Engineer: The target is the bacterial toxin RelG: MAQTPYHVKIAPAAQRHIRALPAKNQKTIIKLIEALAINPRPPGVTKIEGMTGLYSEDVNHHRLIYKVEEQEVLLLMVK

The starting nanobody, numbered sequentially along its chain, is: QVQLAESGGGLVQAGGSLRLSCAASGRPDRIIIMGWFRQAPGKERDFVAGIGWSSGEIYYADSVKGRFTITRDNYKNTLYLQMDSLKPEDTAVYYCKGYFIDRGGLIVYTVWGQGTLVTVSS

Predicted complex (target, then binder):
Amino acid sequence: MAQTPYHVKIAPAAQRHIRALPAKNQKTIIKLIEALAINPRPPGVTKIEGMTGLYSEDVNHHRLIYKVEEQEVLLLMVK
Amino acid sequence: QVQLAESGGGLVQAGGSLRLSCAASGRPDRIIIMGWFRQAPGKERDFVAGIGWSSGEIYYADSVKGRFTITRDNYKNTLYLQMDSLKPEDTAVYYCKGYFIDRGGLIVYTVWGQGTLVTVSS
């Protein structure tokens, strides 16, 4: 059951975090955004309890914090 | 400005094949995902197939799995849909949709093509 890809929006704080990374790491983050647009709830993702639609995912030495609503993903932080 | 142009639609008998193309032009920003959607008369626009542009990961709607093949050519910024074993139920206007991220601003946006009609007769 494939779904329409999610529209990923990047919050201003996440934009600043991404821009502070080396170019190679920025390419890695773009690939992670691609993955979130396809499936924002991959195996192993942490759902933040008590807050609807808020997730944390550790990938490639980065932590992504994002919110999922109605076919949208808002990327809030990149550490 | 990014533009998407579909081609390859037409009239074909059931059991036949068609190949759709979608070319991205206008100095496209980074492509994240490209995909195909279709809209049959009187229905909503439905997802058909998509591909992650850098990863190559492919996703199909259940109704076309095993019959349609999505591919891409990163060099030409072109998306393809090979449609085999076509059924009258596949009759629709087929749209290409792209998900892009602009340079520098990190703004994700989407673009639709104009559509190409596929008619499958019984």
């Amino acid at each position: 059951m494939a779904q329409t890809p999610y529209h990923v929006k990047i919050a201003p704080a996440a934009q600043r975090h991404i821009r502070a990374l080396p170019a190679k790491n920025q390419k890695t983050i773009i690939k992670l955004i691609e993955a979130l647009a396809i499936n924002p709830r991959p195996p192993g993702v942490t759902k933040i309890e008590g807050m609807t639609g808020l997730y944390s995912e550790d990938v490639n030495h980065h932590r992504l914090i994002y919110k999922v609503e109605e076919q949208e993903v808002l990327l809030l932080m990149v550490k | 400005q990014v533009q998407l142009a579909e081609s390859g639609g037409g009239l074909v008998q059931a059991g036949g094949s068609l190949r759709l193309s979608c070319a991205a032009s206008g100095r496209p920003d980074r492509i994240i995902i490209m995909g195909w959607f279709r809209q049959a008369p009187g229905k909503e626009r439905d997802f058909v197939a998509g591909i992650g542009w850098s990863s190559g990961e492919i996703y199909y709607a259940d109704s076309v799995k095993g019959r349609f093949t999505i591919t891409r050519d990163n060099y030409k910024n072109t998306l393809y849909l090979q449609m085999d074993s076509l059924k009258p139920e596949d009759t629709a206007v087929y749209y290409c949709k792209g998900y892009f991220i602009d340079r520098g601003g990190l703004i994700v946006y989407t673009v639709w093509g104009q559509g190409t009609l596929v008619t499958v007769s019984s």

How does it sit?

Analyst: It has no reliably placed pose. All structures and binding effects here come from computation, not measurement.

Engineer: Take I32L in CDR1, where the isoleucine has no dependable contacts. Which way would binding move?

Analyst: Sharply upward, by prediction, so this mutant becomes the parent sequence. A pose emerges, with L32 grazing the target's helix at I30, I33 and E34. Moving the side chain's branch away from the backbone may ease the fit.

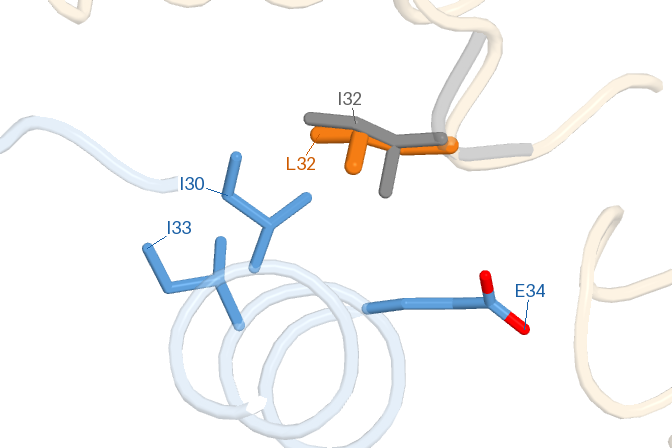
I32L beside target I30, I33 and E34, with the old side chain gray, the new one orange and target residues blue. Throughout, dashed lines are the polar contacts of just the one model drawn; some don't hold up in repeat predictions, and the text doesn't count them.

Engineer: What affinity change is expected if L32V replaces that lightly touching leucine?

Analyst: A large decrease, and the pose becomes uncertain. Valine, like isoleucine, branches at the beta carbon, which may suit this spot poorly.

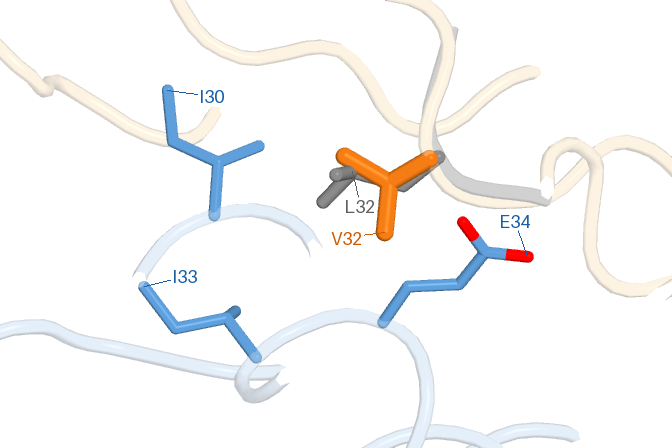
L32V with target I30, I33 and E34.

Engineer: R103 in CDR3 brushes target R19. True or false: R103F binds less well than the parent sequence.

Analyst: False; predicted binding is about equal, and R103 stays. F103 packs against target I30 and makes a backbone hydrogen bond to R19, but binder G105 loses its bond to target Q15. These may cancel out.

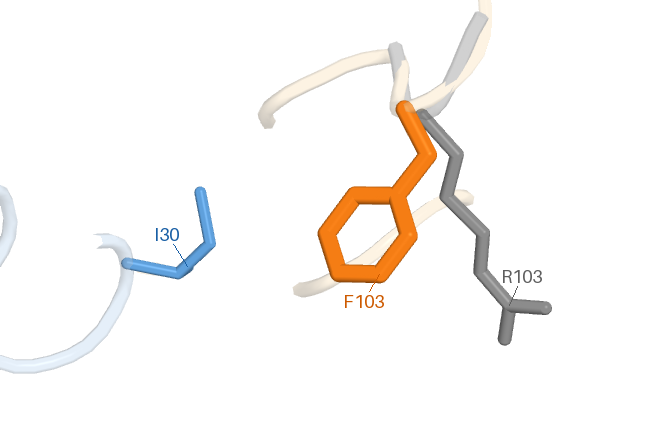
R103F with target I30.

Engineer: The binder's I33, in CDR1, rests against target P5, A37 and I38. How would you classify I33M?

Analyst: Strongly affinity-reducing in the model, with no trustworthy pose. Methionine is probably too long for this hydrophobic patch.

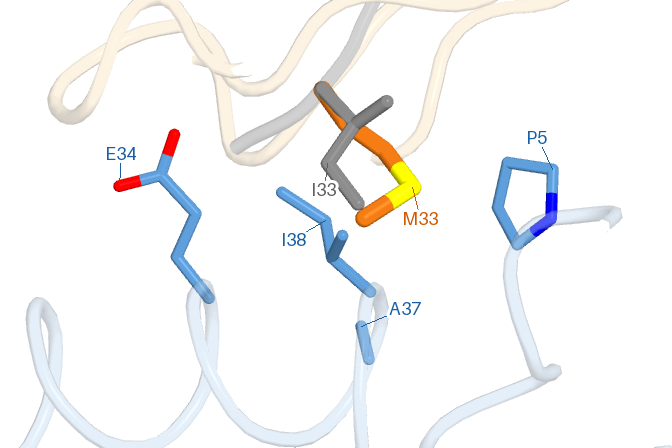
I33M with target P5, E34, A37 and I38.

Engineer: Y59 in CDR2 lies against target P5 and I38. Is Y59I an upgrade?

Analyst: Yes, a predicted upgrade, and it joins the parent sequence. I59 packs against target Q3 and I38, although framework F37 and F47 lose contacts with target T4 and A2, respectively. A compact hydrophobic group may fit beside I38 better than the ring.

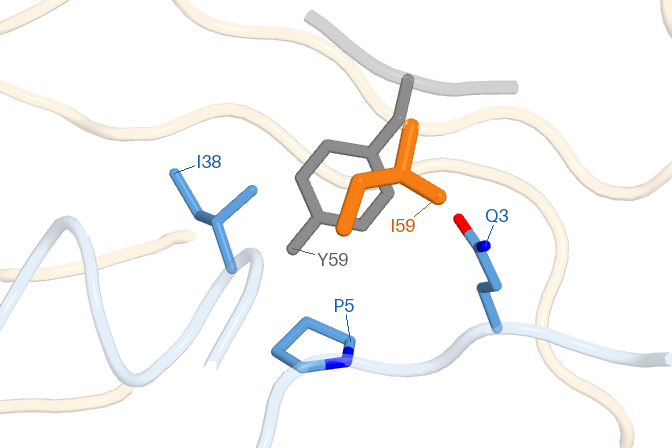
Y59I with target Q3, P5 and I38.

Engineer: Y109 in CDR3 only skims target H7. Where would Y109T move binding?

Analyst: Downward, the prediction says. Threonine skims H7 too, but binder V108 stops packing against it. The tyrosine may help position its neighbor.

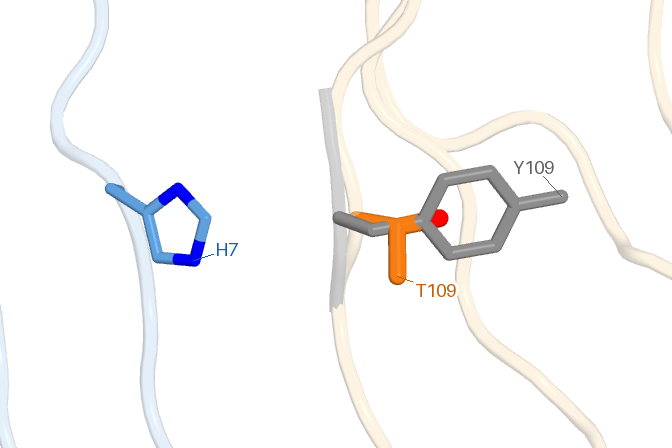
Y109T with target H7.

Engineer: Y99 in CDR3 leans on target P5. What is the expected affinity change for Y99H?

Analyst: A large decrease. H99 packs against target H7 instead, and binder V108 loses both its packing and its backbone hydrogen bond there. The smaller, more polar ring seems a poorer partner for proline.

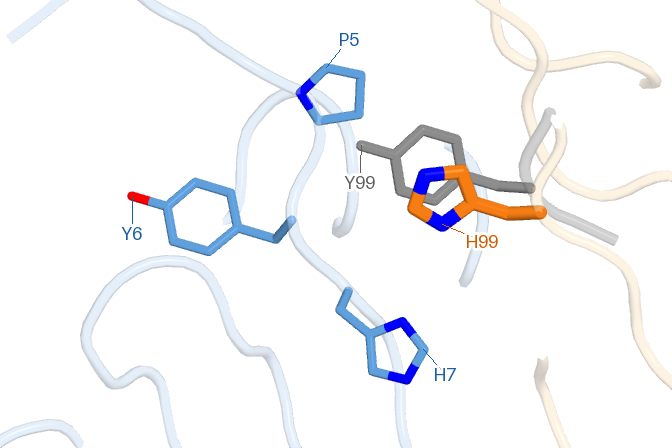
Y99H with target P5, Y6 and H7.

Engineer: T110 in CDR3 has a glancing contact with target H7. True or false: T110L weakens binding.

Analyst: True, predicted binding is far weaker, and the pose is no longer reliable. So faint a contact doesn't explain that; threonine may support the loop's shape.

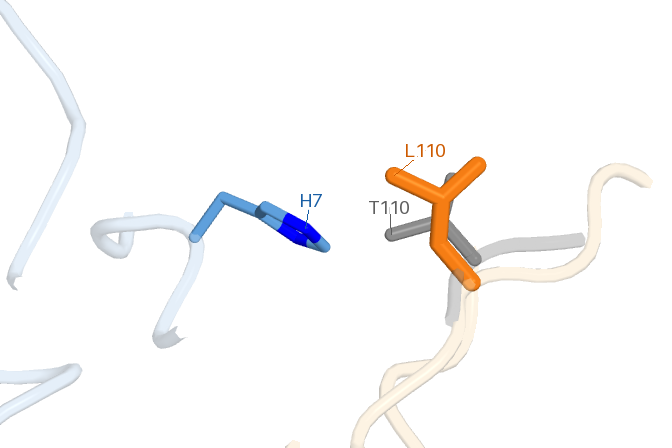
T110L with target H7.

Engineer: L106 in CDR3 nestles against Q15, I18 and R19 on a target helix. How does L106I classify?

Analyst: As strongly affinity-reducing, by computation. I106 misses I18, and binder G104 and G105 lose backbone hydrogen bonds to target R19 and Q15. Binder F37 regains target T4, while I59 loses target Q3. Beta branching may displace the loop's tip.

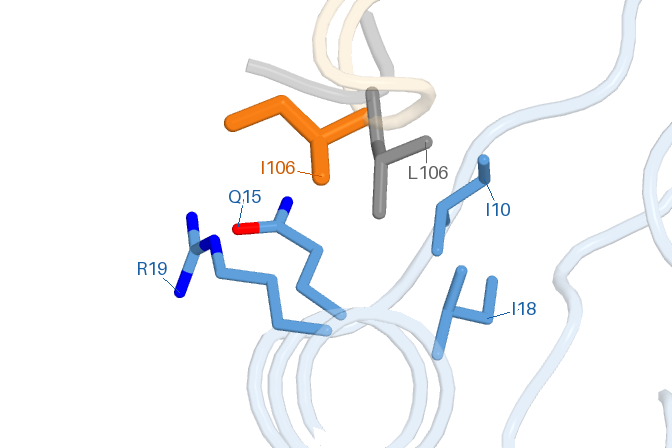
L106I with target I10, Q15, I18 and R19.

Engineer: Binder I33 still touches target P5, A37 and I38. Is I33V an upgrade?

Analyst: Yes, it's a predicted upgrade, so the parent sequence now carries I32L, Y59I and I33V. Valine keeps P5 and I38 and gives up A37. Together with the methionine result, that suggests space is tight here.

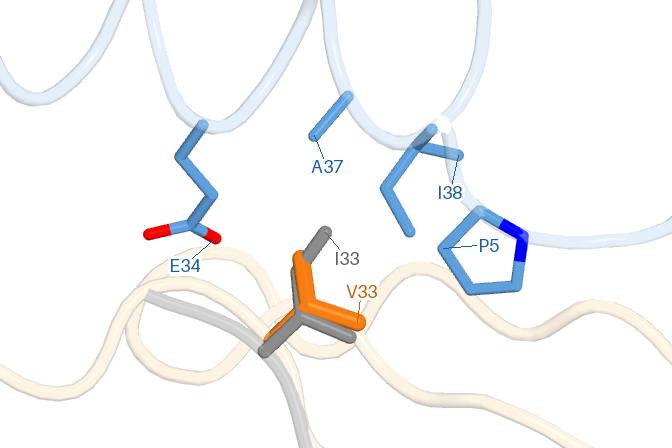
I33V with target P5, E34, A37 and I38.

Engineer: In this parent sequence, Y99 touches both target P5 and H7. Which way would Y99H move binding now?

Analyst: Downward in the model. Histidine keeps only H7, and binder V108 again loses its backbone hydrogen bond there. A new bond from binder G105 to target R19 apparently cannot compensate.

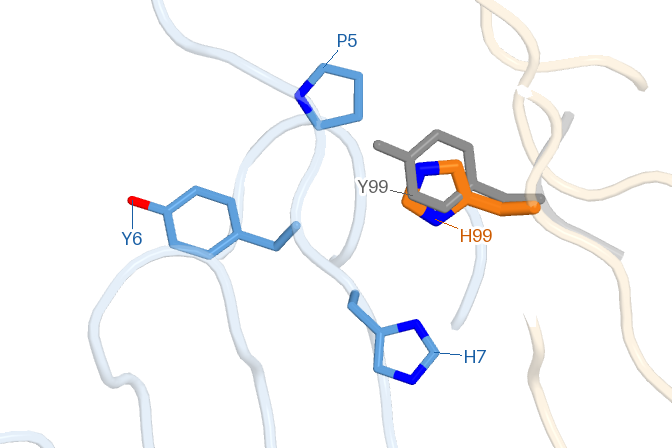
Y99H in the V33 background, with target P5, Y6 and H7.

Engineer: L106 now adds a backbone hydrogen bond to target Q15 to its packing on Q15, I18 and R19. What affinity change is expected from L106I here?

Analyst: A decrease. That bond and the I18 contact disappear, along with the bonds from binder G104 and G105 and V108's packing against target H7. Leucine's shape seems to seat the whole loop.

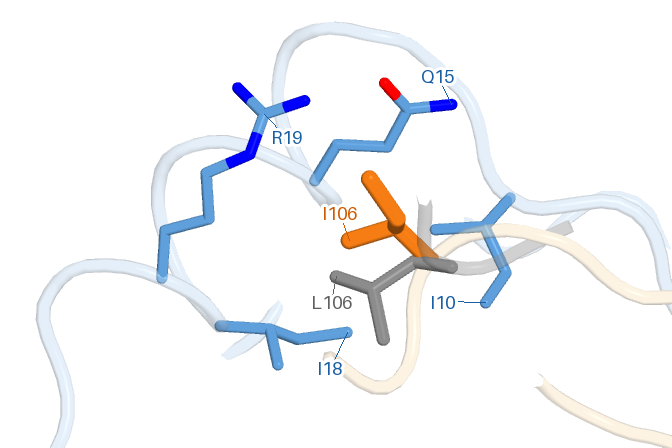
L106I in the V33 background, with target I10, Q15, I18 and R19.

Engineer: L32 now packs against target E34. True or false: the L32V mutant binds less well than this parent sequence.

Analyst: True, far less well by prediction, again without a dependable pose. The gains elsewhere evidently don't make a short, beta-branched residue tolerable here.

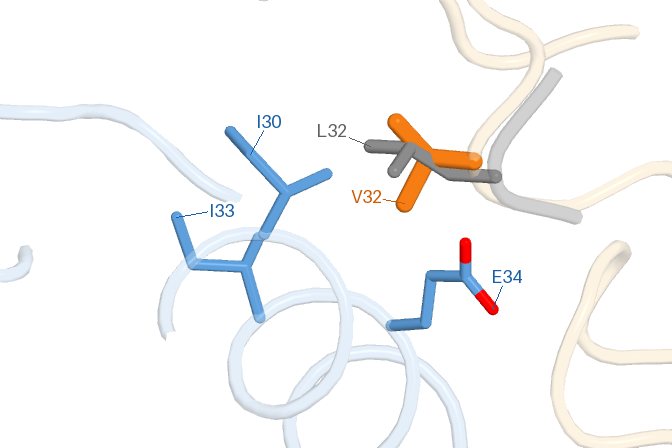
L32V in the V33 background, with target I30, I33 and E34.

Engineer: How would you classify L32M, replacing the same leucine against target E34?

Analyst: Affinity-reducing in the model, though a pose survives. M32 packs against target I33 and E34, and binder I59 picks up target P5, but L106 loses its hydrogen bond to target Q15. Methionine avoids beta branching, yet its extra reach may shift the binder.

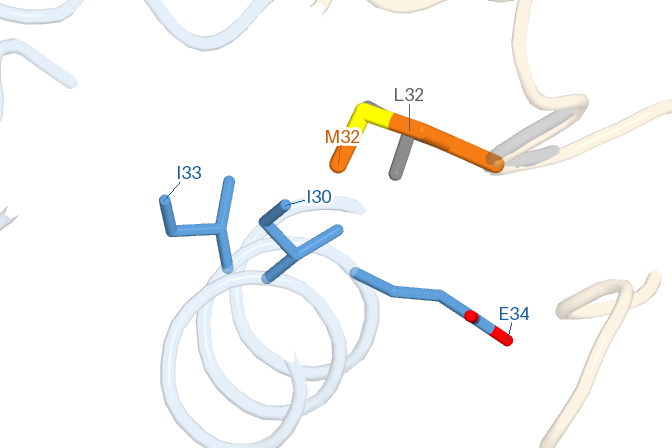
L32M with target I30, I33 and E34.

Engineer: I59 sits against target Q3 and I38. Is I59K an upgrade?

Analyst: No, it's a large predicted downgrade. Lysine keeps Q3 but loses I38, and binder G105 and L106 lose their backbone bonds to target Q15. A flexible, charged side chain probably suits hydrophobic I38 poorly.

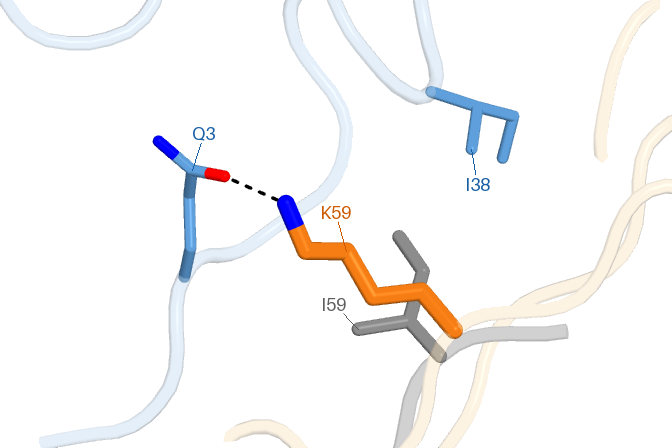
I59K with target Q3 and I38.

Engineer: S54 in CDR2 hydrogen-bonds to target E34 through both backbone and side chain. In what direction would S54R move binding?

Analyst: Downward, as predicted. Of those two bonds only the backbone one remains, and binder G105 and L106 lose theirs to target Q15. Despite arginine's opposite charge, the glutamate seems better served by a small, well-placed hydroxyl.

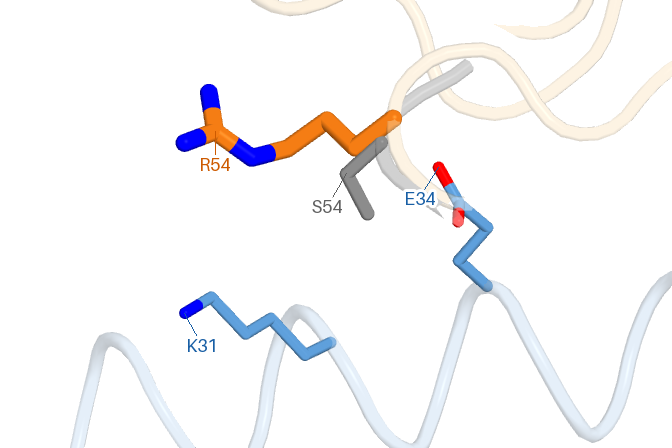
S54R with target K31 and E34.

Engineer: Which design comes out best overall?

Analyst: The one carrying I32L, I33V and Y59I, with a confidently modelled interface and far better predicted binding than the start: QVQLAESGGGLVQAGGSLRLSCAASGRPDRILVMGWFRQAPGKERDFVAGIGWSSGEIIYADSVKGRFTITRDNYKNTLYLQMDSLKPEDTAVYYCKGYFIDRGGLIVYTVWGQGTLVTVSS

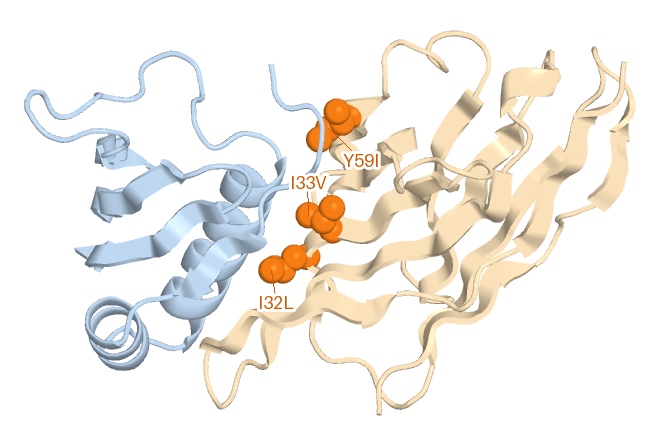
The final complex, with the target pale blue, the binder pale orange and side chains that differ from the start as orange spheres.

Engineer: So what does this target want from a binder?

Analyst: The predictions favor closely fitted hydrophobic side chains: leucine at binder position 32 against target E34, valine at 33 against P5 and I38, and isoleucine at 59 against Q3 and I38. They also favor serine at 54, which joins binder S55 and the W53 backbone in hydrogen bonding to E34.

In CDR3 they favor tyrosine at 99 against target P5 and H7, and leucine at 106 against Q15, I18 and R19. Backbone hydrogen bonds from binder G104, G105, L106 and V108 tie that loop to target R19, Q15 and H7. Position 103 accepts arginine or phenylalanine, while Y109 and T110 are worth keeping despite their light contacts.

The predictions disfavor beta branching at 32 or 106, methionine at 32 or 33, histidine at 99, and long, positively charged side chains at 54 or 59.